Substitutions in a nanobody against a Spiroplasma toprim domain-containing protein

The target, a toprim domain-containing protein from Spiroplasma (possibly one domain of it): MFVCLFCHNDLRDQTKLCVVSNFFDIIKIEATKVFNGVYHVLNGEINVKNGITPDKLTFPALESRMNDKIIKEVIIAVGATFEGEVTAQYLKTFLQSFDIKISRLAQGIPIYWWFFRLLLMR

The starting nanobody, numbered sequentially along the chain: QVQLVESGGGPVEAGGSLRLSCAASGRTSGILIVAWFRQAPGKEREFLSVLWVVIGYPSIADSVKGRFTMSRDPAKITVYLQMNGLKPEDTAVYYCAAGSRGLGPHRYEAEGYKDWGQGTQVTVSS

Co-folded model of the target and the binder:
């Protein structure tokens, strides 16, 4: 499952899922050493003008993964661009049908600035 | 509980236009899609259009493309069906339906929806 990084790793918290737009966001988040869960990669963001709808991203795989009821918390870590905000809004609505905790990590901040905020919160 | 209320139906002459509204209330936070269907006497419900409500992206059935358009009110869960160039064959009860599963081919099928309005009658006279 190309969108399920670390899913076989028993040392990782399988109940916490971080949803990112692309693979390189995982590298940046892992560098902080503060997240011990698993990831889902959307492989893009929703873009209505270019016809990038949820079915063109990995939302079908995410839906299947959420139906397994292993995930108890989802952290939305998509970018703060216009497309990232649309994607975050869709994710929040999509996830309402599951009994989970939902939080958002990014608010228009490049991933390196997000790392800086995590350090300040220690 | 989601409650859906259609409005805007009624009699209209052939060639005329109507704008139907579907207002959602109650526990609307999980609504991903809203669709319009119609049912003519003695026929199965026919898919007309579906919209991803959060993103405002519609898909229209080929049979009515060019005459019908679907849109939403960005401030609330209300969707519209604008019907132009109406024909007597468009006479039917028009239903809106809401779904929480916004993916896959069941978006185009009545069986894919669990929340329905009571419908609004559209009657097109010749």
């Amino acid at each position: 499952m190309f969108v399920c990084l670390f899913c076989h790793n028993d040392l990782r918290d399988q109940t916490k899922l971080c949803v990112v737009s692309n693979f390189f966001d995982i590298i940046k988040i892992e560098a902080t050493k503060v997240f011990n869960g698993v990831y889902h990669v959307l492989n893009g963001e929703i873009n209505v003008k270019n016809g990038i709808t949820p079915d063109k991203l990995t939302f079908p795989a995410l839906e299947s993964r959420m139906n397994d009821k292993i995930i108890k918390e989802v952290i939305i870590a998509v970018g703060a661009t216009f497309e990232g905000e649309v994607t975050a809004q869709y994710l929040k609505t999509f996830l309402q049908s599951f009994d989970i905790k939902i939080s958002r990590l990014a608010q228009g901040i490049p991933i390196y600035w997000w790392f800086f905020r995590l350090l300040l919160m220690r | 509980q989601v409650q859906l209320v259609e409005s805007g139906g009624g009699p209209v002459e052939a060639g005329g236009s109507l704008r139907l509204s579907c207002a959602a209330s109650g526990r609307t936070s999980g609504i991903l899609i809203v669709a319009w269907f119609r049912q003519a006497p003695g026929k199965e419900r026919e898919f007309l259009s579906v919209l991803w409500v959060v993103i405002g992206y519609p898909s229209i059935a080929d049979s009515v493309k060019g005459r019908f358009t679907m849109s939403r009110d960005p401030a609330k869960i209300t969707v519209y069906l604008q019907m132009n160039g109406l024909k007597p064959e468009d006479t039917a009860v028009y239903y809106c339906a809401a779904g929480s599963r916004g993916l896959g081919p069941h978006r185009y099928e009545a069986e894919g929806y669990k929340d329905w309005g009571q419908g609004t009658q559209v009657t097109v006279s010749s």

All structures and binding outcomes here are computer predictions, not measurements.

Is the nanobody mutant with Gly102 to Pro and Arg107 to Tyr expected to keep, gain or lose binding?

Result: It is predicted to gain binding and becomes the reference, the design on which further mutants are built and judged. In CDR3, Gly102 only grazes target Tyr90, whereas proline rests against target Phe59, Pro60, Glu63 and Phe94, a largely nonpolar patch suited to its ring. Tyr107 lies against target Asp55, which arginine hardly reaches. Binder Leu103 loses several contacts, but Arg101 now meets target Glu63, and the Ser29 backbone hydrogen-bonds to target Gln96. Neither substitution can be credited alone.

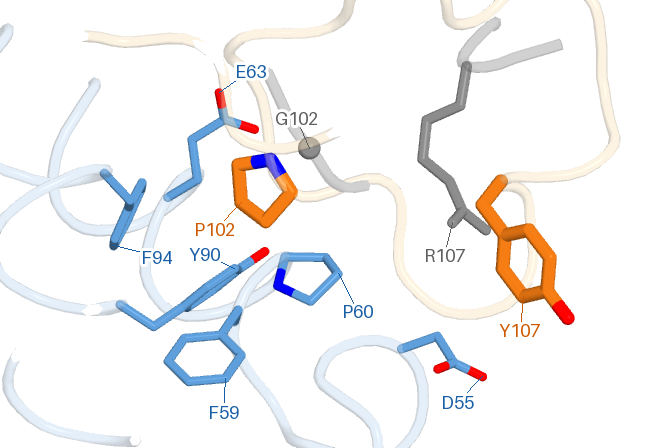
Gly102 to Pro and Arg107 to Tyr, with old side chains gray, new ones orange, and target Asp55, Phe59, Pro60, Glu63, Tyr90 and Phe94 blue. Here and below, any dashes link polar atoms that lie close in one sampled model; the description keeps to bonds found in a majority of the models.

How does Leu32 to Tyr look for binding?

Result: Poor; predicted binding deteriorates sharply. Leu32, in CDR1, sits against Tyr90, Thr93 and Phe94 on a target helix. The mutant cannot be placed reliably, perhaps because tyrosine is too bulky for this spot.

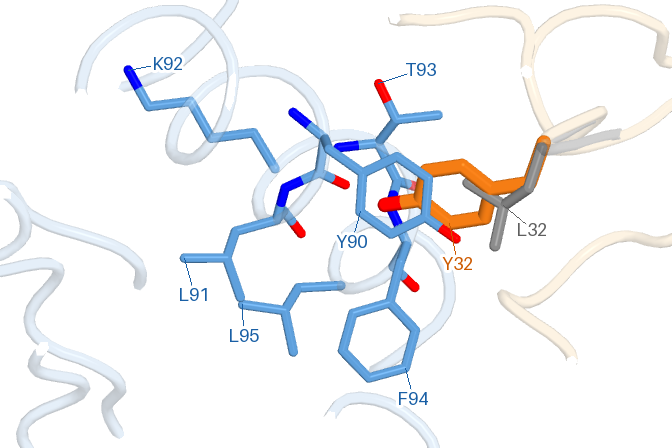
Leu32 to Tyr, overlaid on the reference pose beside target Tyr90, Thr93 and Phe94.

Do Ile55 to Lys and Arg101 to Pro make a weaker or a stronger binder?

Result: A far weaker one is predicted, with no dependable pose. In the reference, Ile55 of CDR2 contacts target Ile46, Pro54 and Val86, while Arg101 forms a salt bridge with target Glu63. Putting a charge on that hydrophobic patch, removing the bridge, or both could be responsible.

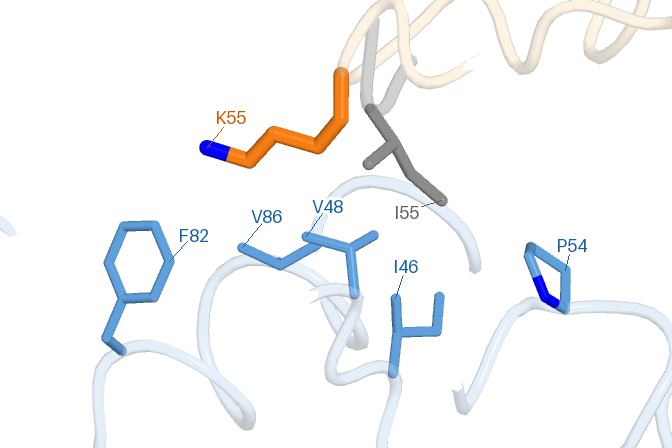
Ile55 to Lys, overlaid on the reference pose near target Ile46, Val48, Pro54 and Val86.

What is the likely effect of Leu32 to Gln with Trp52 to Phe?

Result: A predicted loss in binding. Of leucine's three target partners, glutamine keeps only Phe94, while Phe52 in CDR2 retains tryptophan's contacts with target Thr53, Pro54 and Asp55. The nanobody shifts: its Ser59 gains hydrogen bonds to target Asp55 and Lys56, but its Ser29 loses the one to Gln96. Either substitution may contribute.

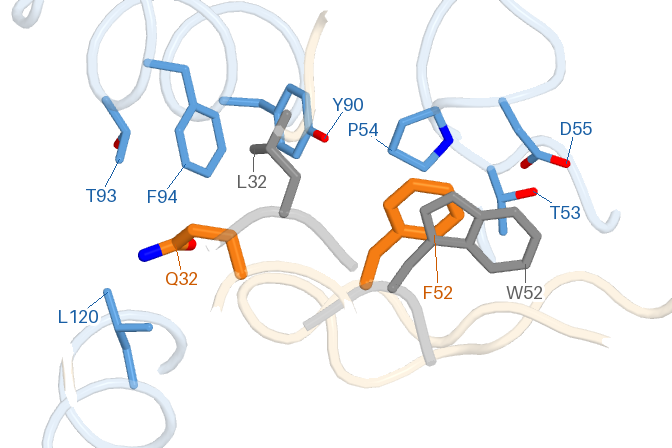
Trp52 to Phe and Leu32 to Gln, with target Thr53, Pro54, Asp55, Tyr90, Thr93 and Phe94.

How does the Tyr108 to Arg mutant compare with the reference in affinity?

Result: It is predicted to outperform the reference, and replaces it. Neither side chain at this CDR3 position makes lasting contact with the target, so the contacts do not explain the gain.

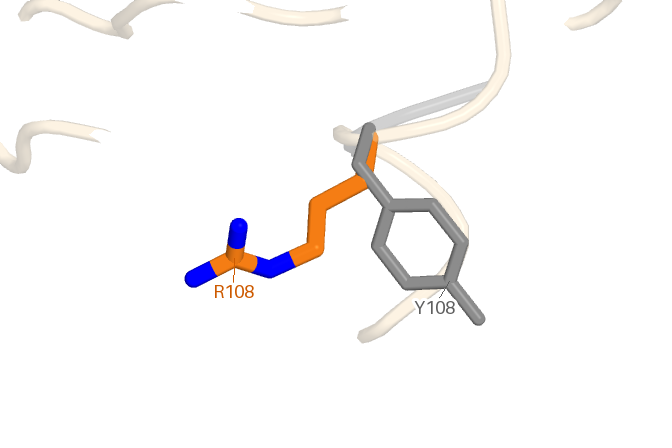
Tyr108 to Arg, with no target residue near enough to draw.

Should Trp52 to Thr with Gly104 to Arg keep, gain or lose binding?

Result: The mutant is expected to lose binding heavily, and its placement is uncertain. Threonine probably cannot cover target Thr53, Pro54 and Asp55 as tryptophan does. Arginine may also crowd the place where Gly104 of CDR3 skims target Asp55 and Pro60.

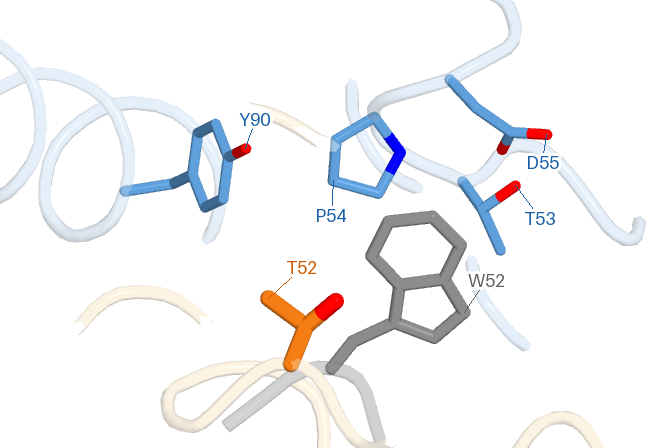
Trp52 to Thr, with target Thr53, Pro54, Asp55 and Tyr90.

How does binding look with Leu32 to Asn?

Result: Poor; modelled binding falls steeply. The small polar amide only brushes target Thr93 and gives up Tyr90 and Phe94. The pose moves, and new contacts from binder Trp52 and Ile55 to target Val48 do not compensate. Leucine's hydrophobicity seems to matter as well as its size.

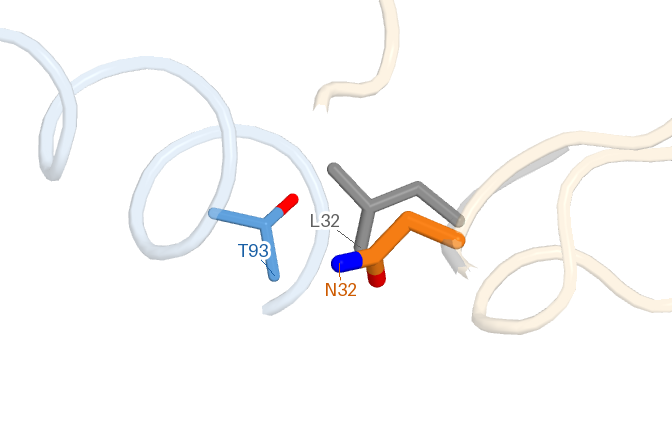
Leu32 to Asn beside target Thr93, with the reference overlaid on the new pose.

Would Gly30 to Arg and Gly104 to Tyr weaken or strengthen binding?

Result: They are predicted to weaken it greatly, leaving no reliable pose. Gly30 of CDR1 lightly touches target Thr93 and Gln96, as Gly104 does target Asp55 and Pro60. One or both sites may lack room for such large side chains.

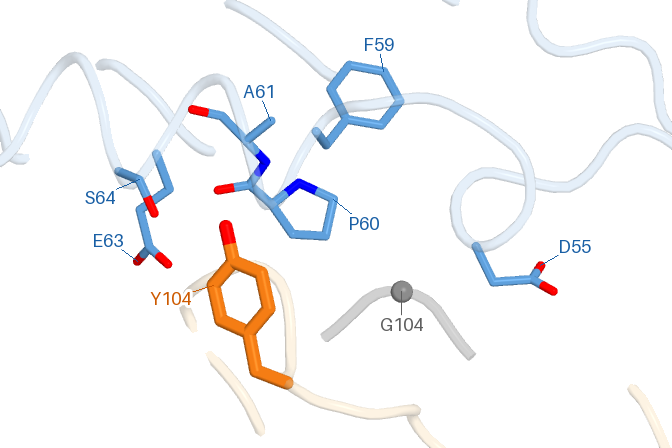
Gly104 to Tyr, overlaid on the reference pose near target Asp55, Phe59, Pro60 and Glu63.

What is the likely effect of Ile55 to Pro with Pro105 to Arg?

Result: A predicted gain in binding, and both substitutions pass into the reference. Pro55 keeps target Ile46 and trades Val86 for Val48, offering a compact nonpolar ring to a hydrophobic patch. Binder Val54 loses its contact with target Thr93. Position 105 in CDR3 only grazes target Asp55 before and after, which hints that Pro55 matters more, though this pair cannot establish it.

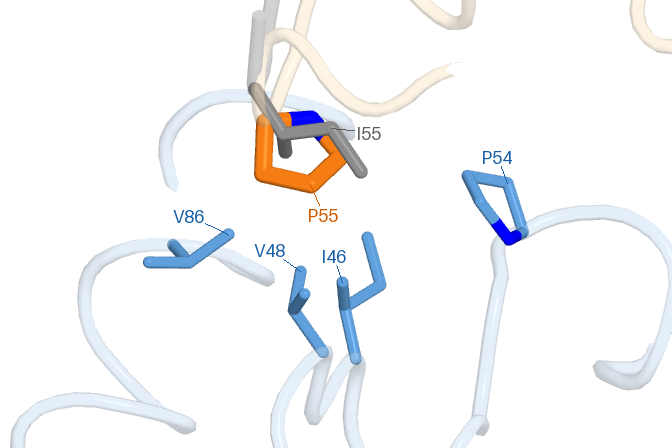
Ile55 to Pro, with target Ile46, Val48, Pro54 and Val86.

How does the mutant with Leu32 to Pro and Tyr57 to Asn compare with the reference?

Result: Its predicted affinity falls far short, and no trustworthy pose emerges. It gives up both the leucine that meets target Tyr90, Thr93 and Phe94 and the CDR2 ring that covers target Val48 and Thr53. Proline might also distort CDR1, but these effects cannot be separated.

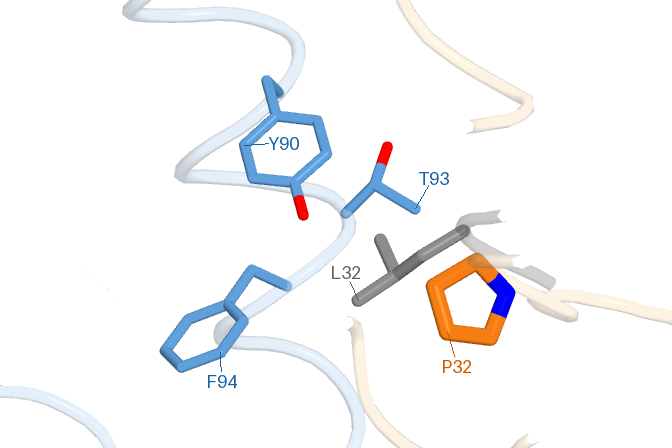
Leu32 to Pro, with target Tyr90, Thr93 and Phe94.

Is Arg105 to Pro with Gly112 to Glu expected to keep, gain or lose binding?

Result: It is expected to keep it, and the reference stands. The restored proline skims target Asp55 just as arginine does, and position 112 in CDR3 has no steady target partner. This suggests that the earlier gain comes mainly from Pro55.

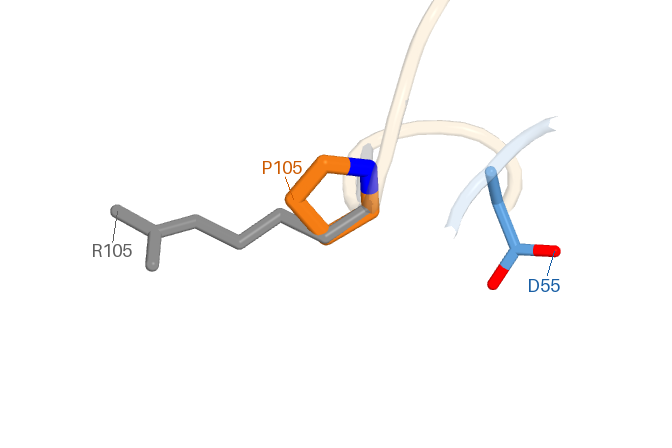
Arg105 to Pro, with target Asp55.

How do Trp52 to Tyr and Arg105 to Val look for binding?

Result: Poor; computed binding deteriorates greatly. Yet Tyr52 still contacts target Thr53, Pro54 and Asp55 and adds a hydrogen bond to Asp55, while Val105 remains at the fringe of that same aspartate. The contacts do not account for the loss.

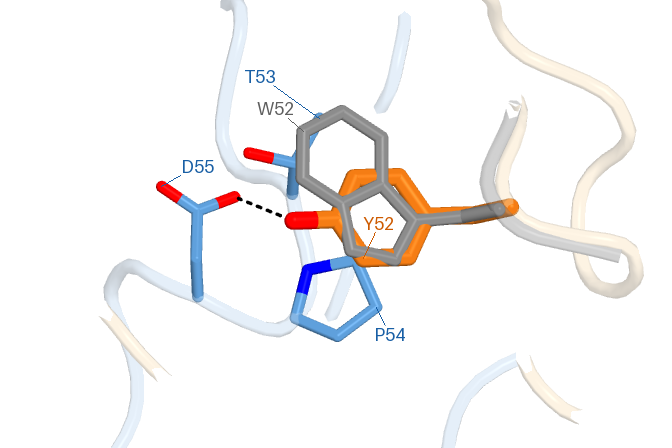
Trp52 to Tyr, with target Thr53, Pro54 and Asp55.

Do Gly30 to Asn and Arg101 to Lys make a weaker or a stronger binder?

Result: Neither; predicted binding is about equivalent, so the reference stays. Asn30 gains a hydrogen bond to target Gln96, while Lys101 stays against target Glu63 without the salt bridge. The effects may cancel, or both may be small.

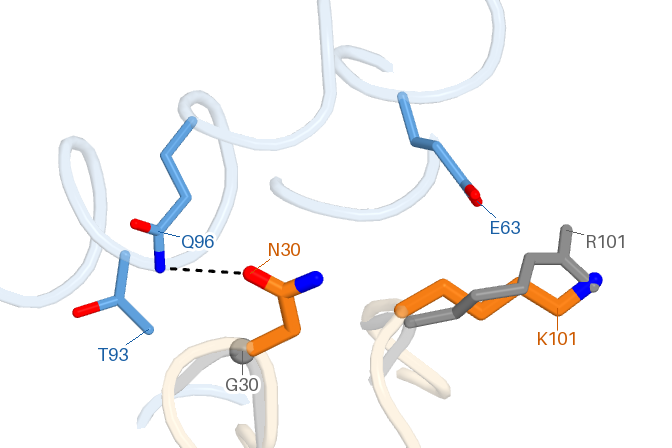
Gly30 to Asn and Arg101 to Lys, with target Glu63, Thr93 and Gln96.

What is the likely effect of Pro58 to Ala?

Result: No real change is predicted, and the substitution is not kept. Neither residue at this CDR2 position steadily contacts the target. Nearby, binder Val54 and Pro55 pick up target Val86 and Pro54, respectively, without evident benefit.

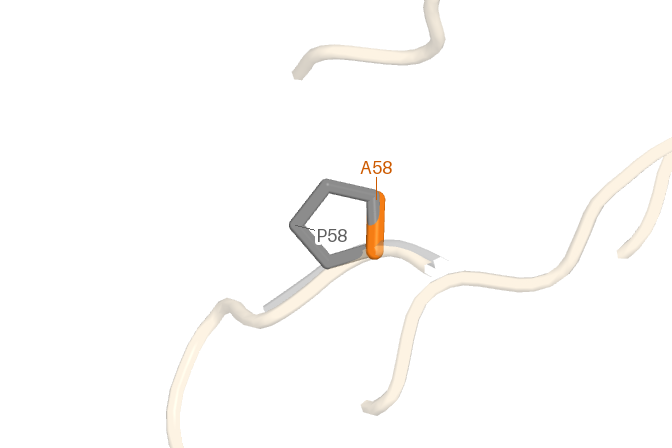
Pro58 to Ala, with the reference overlaid on the new pose and no target residue near enough to draw.

How does the Leu32 to Phe mutant compare with the reference in affinity?

Result: It is predicted to fall far short, with no convincing pose. Phenylalanine is hydrophobic like leucine, so the likely difficulty is fitting its larger, rigid ring against target Tyr90, Thr93 and Phe94.

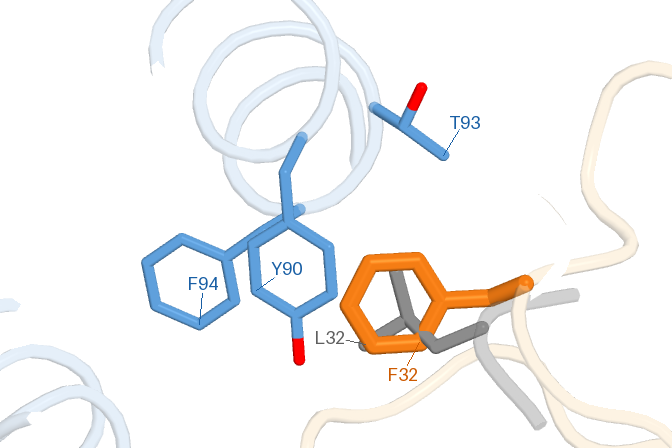
Leu32 to Phe, with target Tyr90, Thr93 and Phe94.

Should Trp52 to Tyr alone keep, gain or lose binding?

Result: A large loss is predicted, so this substitution does harm even without Val105. Tyrosine again meets target Thr53, Pro54 and Asp55 and hydrogen-bonds to Asp55. Tryptophan's broader ring may cover this stretch better, though the contacts alone do not show it.

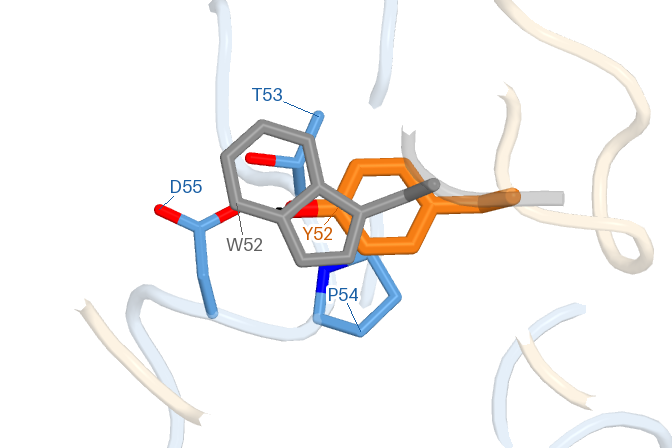
Trp52 to Tyr, beside target Thr53, Pro54 and Asp55.

How does Gly112 to Glu alone look for binding?

Result: Unremarkable, with predicted binding about unchanged and the reference retained. Neither residue holds a target contact. Since the outcome is similar when Arg105 to Pro accompanies it, Arg105 probably contributes little.

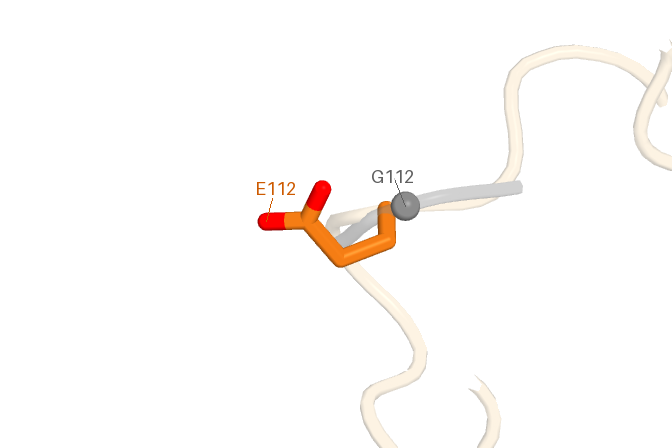
Gly112 to Glu, with no target residue near enough to draw.

The best design carries Ile55 to Pro, Gly102 to Pro, Pro105 to Arg, Arg107 to Tyr and Tyr108 to Arg. It has a confidently modelled interface and is predicted to bind far better than the starting nanobody.

Its sequence: QVQLVESGGGPVEAGGSLRLSCAASGRTSGILIVAWFRQAPGKEREFLSVLWVVPGYPSIADSVKGRFTMSRDPAKITVYLQMNGLKPEDTAVYYCAAGSRPLGRHYREAEGYKDWGQGTQVTVSS

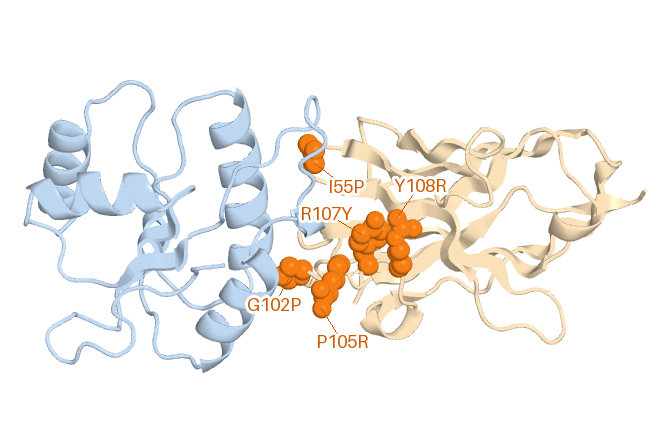
The final complex, with the target pale blue, the nanobody pale orange and the substituted side chains as orange spheres.

Against this target, the predictions favor closely fitted, largely nonpolar contacts. The clearest preferences are binder Leu32, a medium aliphatic side chain against target Tyr90, Thr93 and Phe94, and binder Trp52, a broad ring across target Thr53, Pro54 and Asp55. Compact nonpolar rings appear to suit binder position 55, against target Ile46 and Val48, and position 102, against target Phe59, Pro60, Glu63 and Phe94, although neither proline is tested alone.

Around these, the favored design pairs binder Val54 with target Gln89 and Tyr90, Tyr57 with target Val48 and Thr53, and Tyr107 with target Asp55. It has a salt bridge from Arg101 to target Glu63 and a backbone hydrogen bond from Ser29 to target Gln96. Arg108 helps for reasons the contacts leave open, and binder positions 58, 105 and 112 appear more tolerant.

The predictions argue against aromatic or polar replacements for Leu32 and smaller side chains in place of Trp52, even one that adds a hydrogen bond. Lysine at 55, proline at 32 or 101, asparagine at 57 and bulky residues at 30 or 104 also look unfavorable, but that evidence comes only from paired substitutions.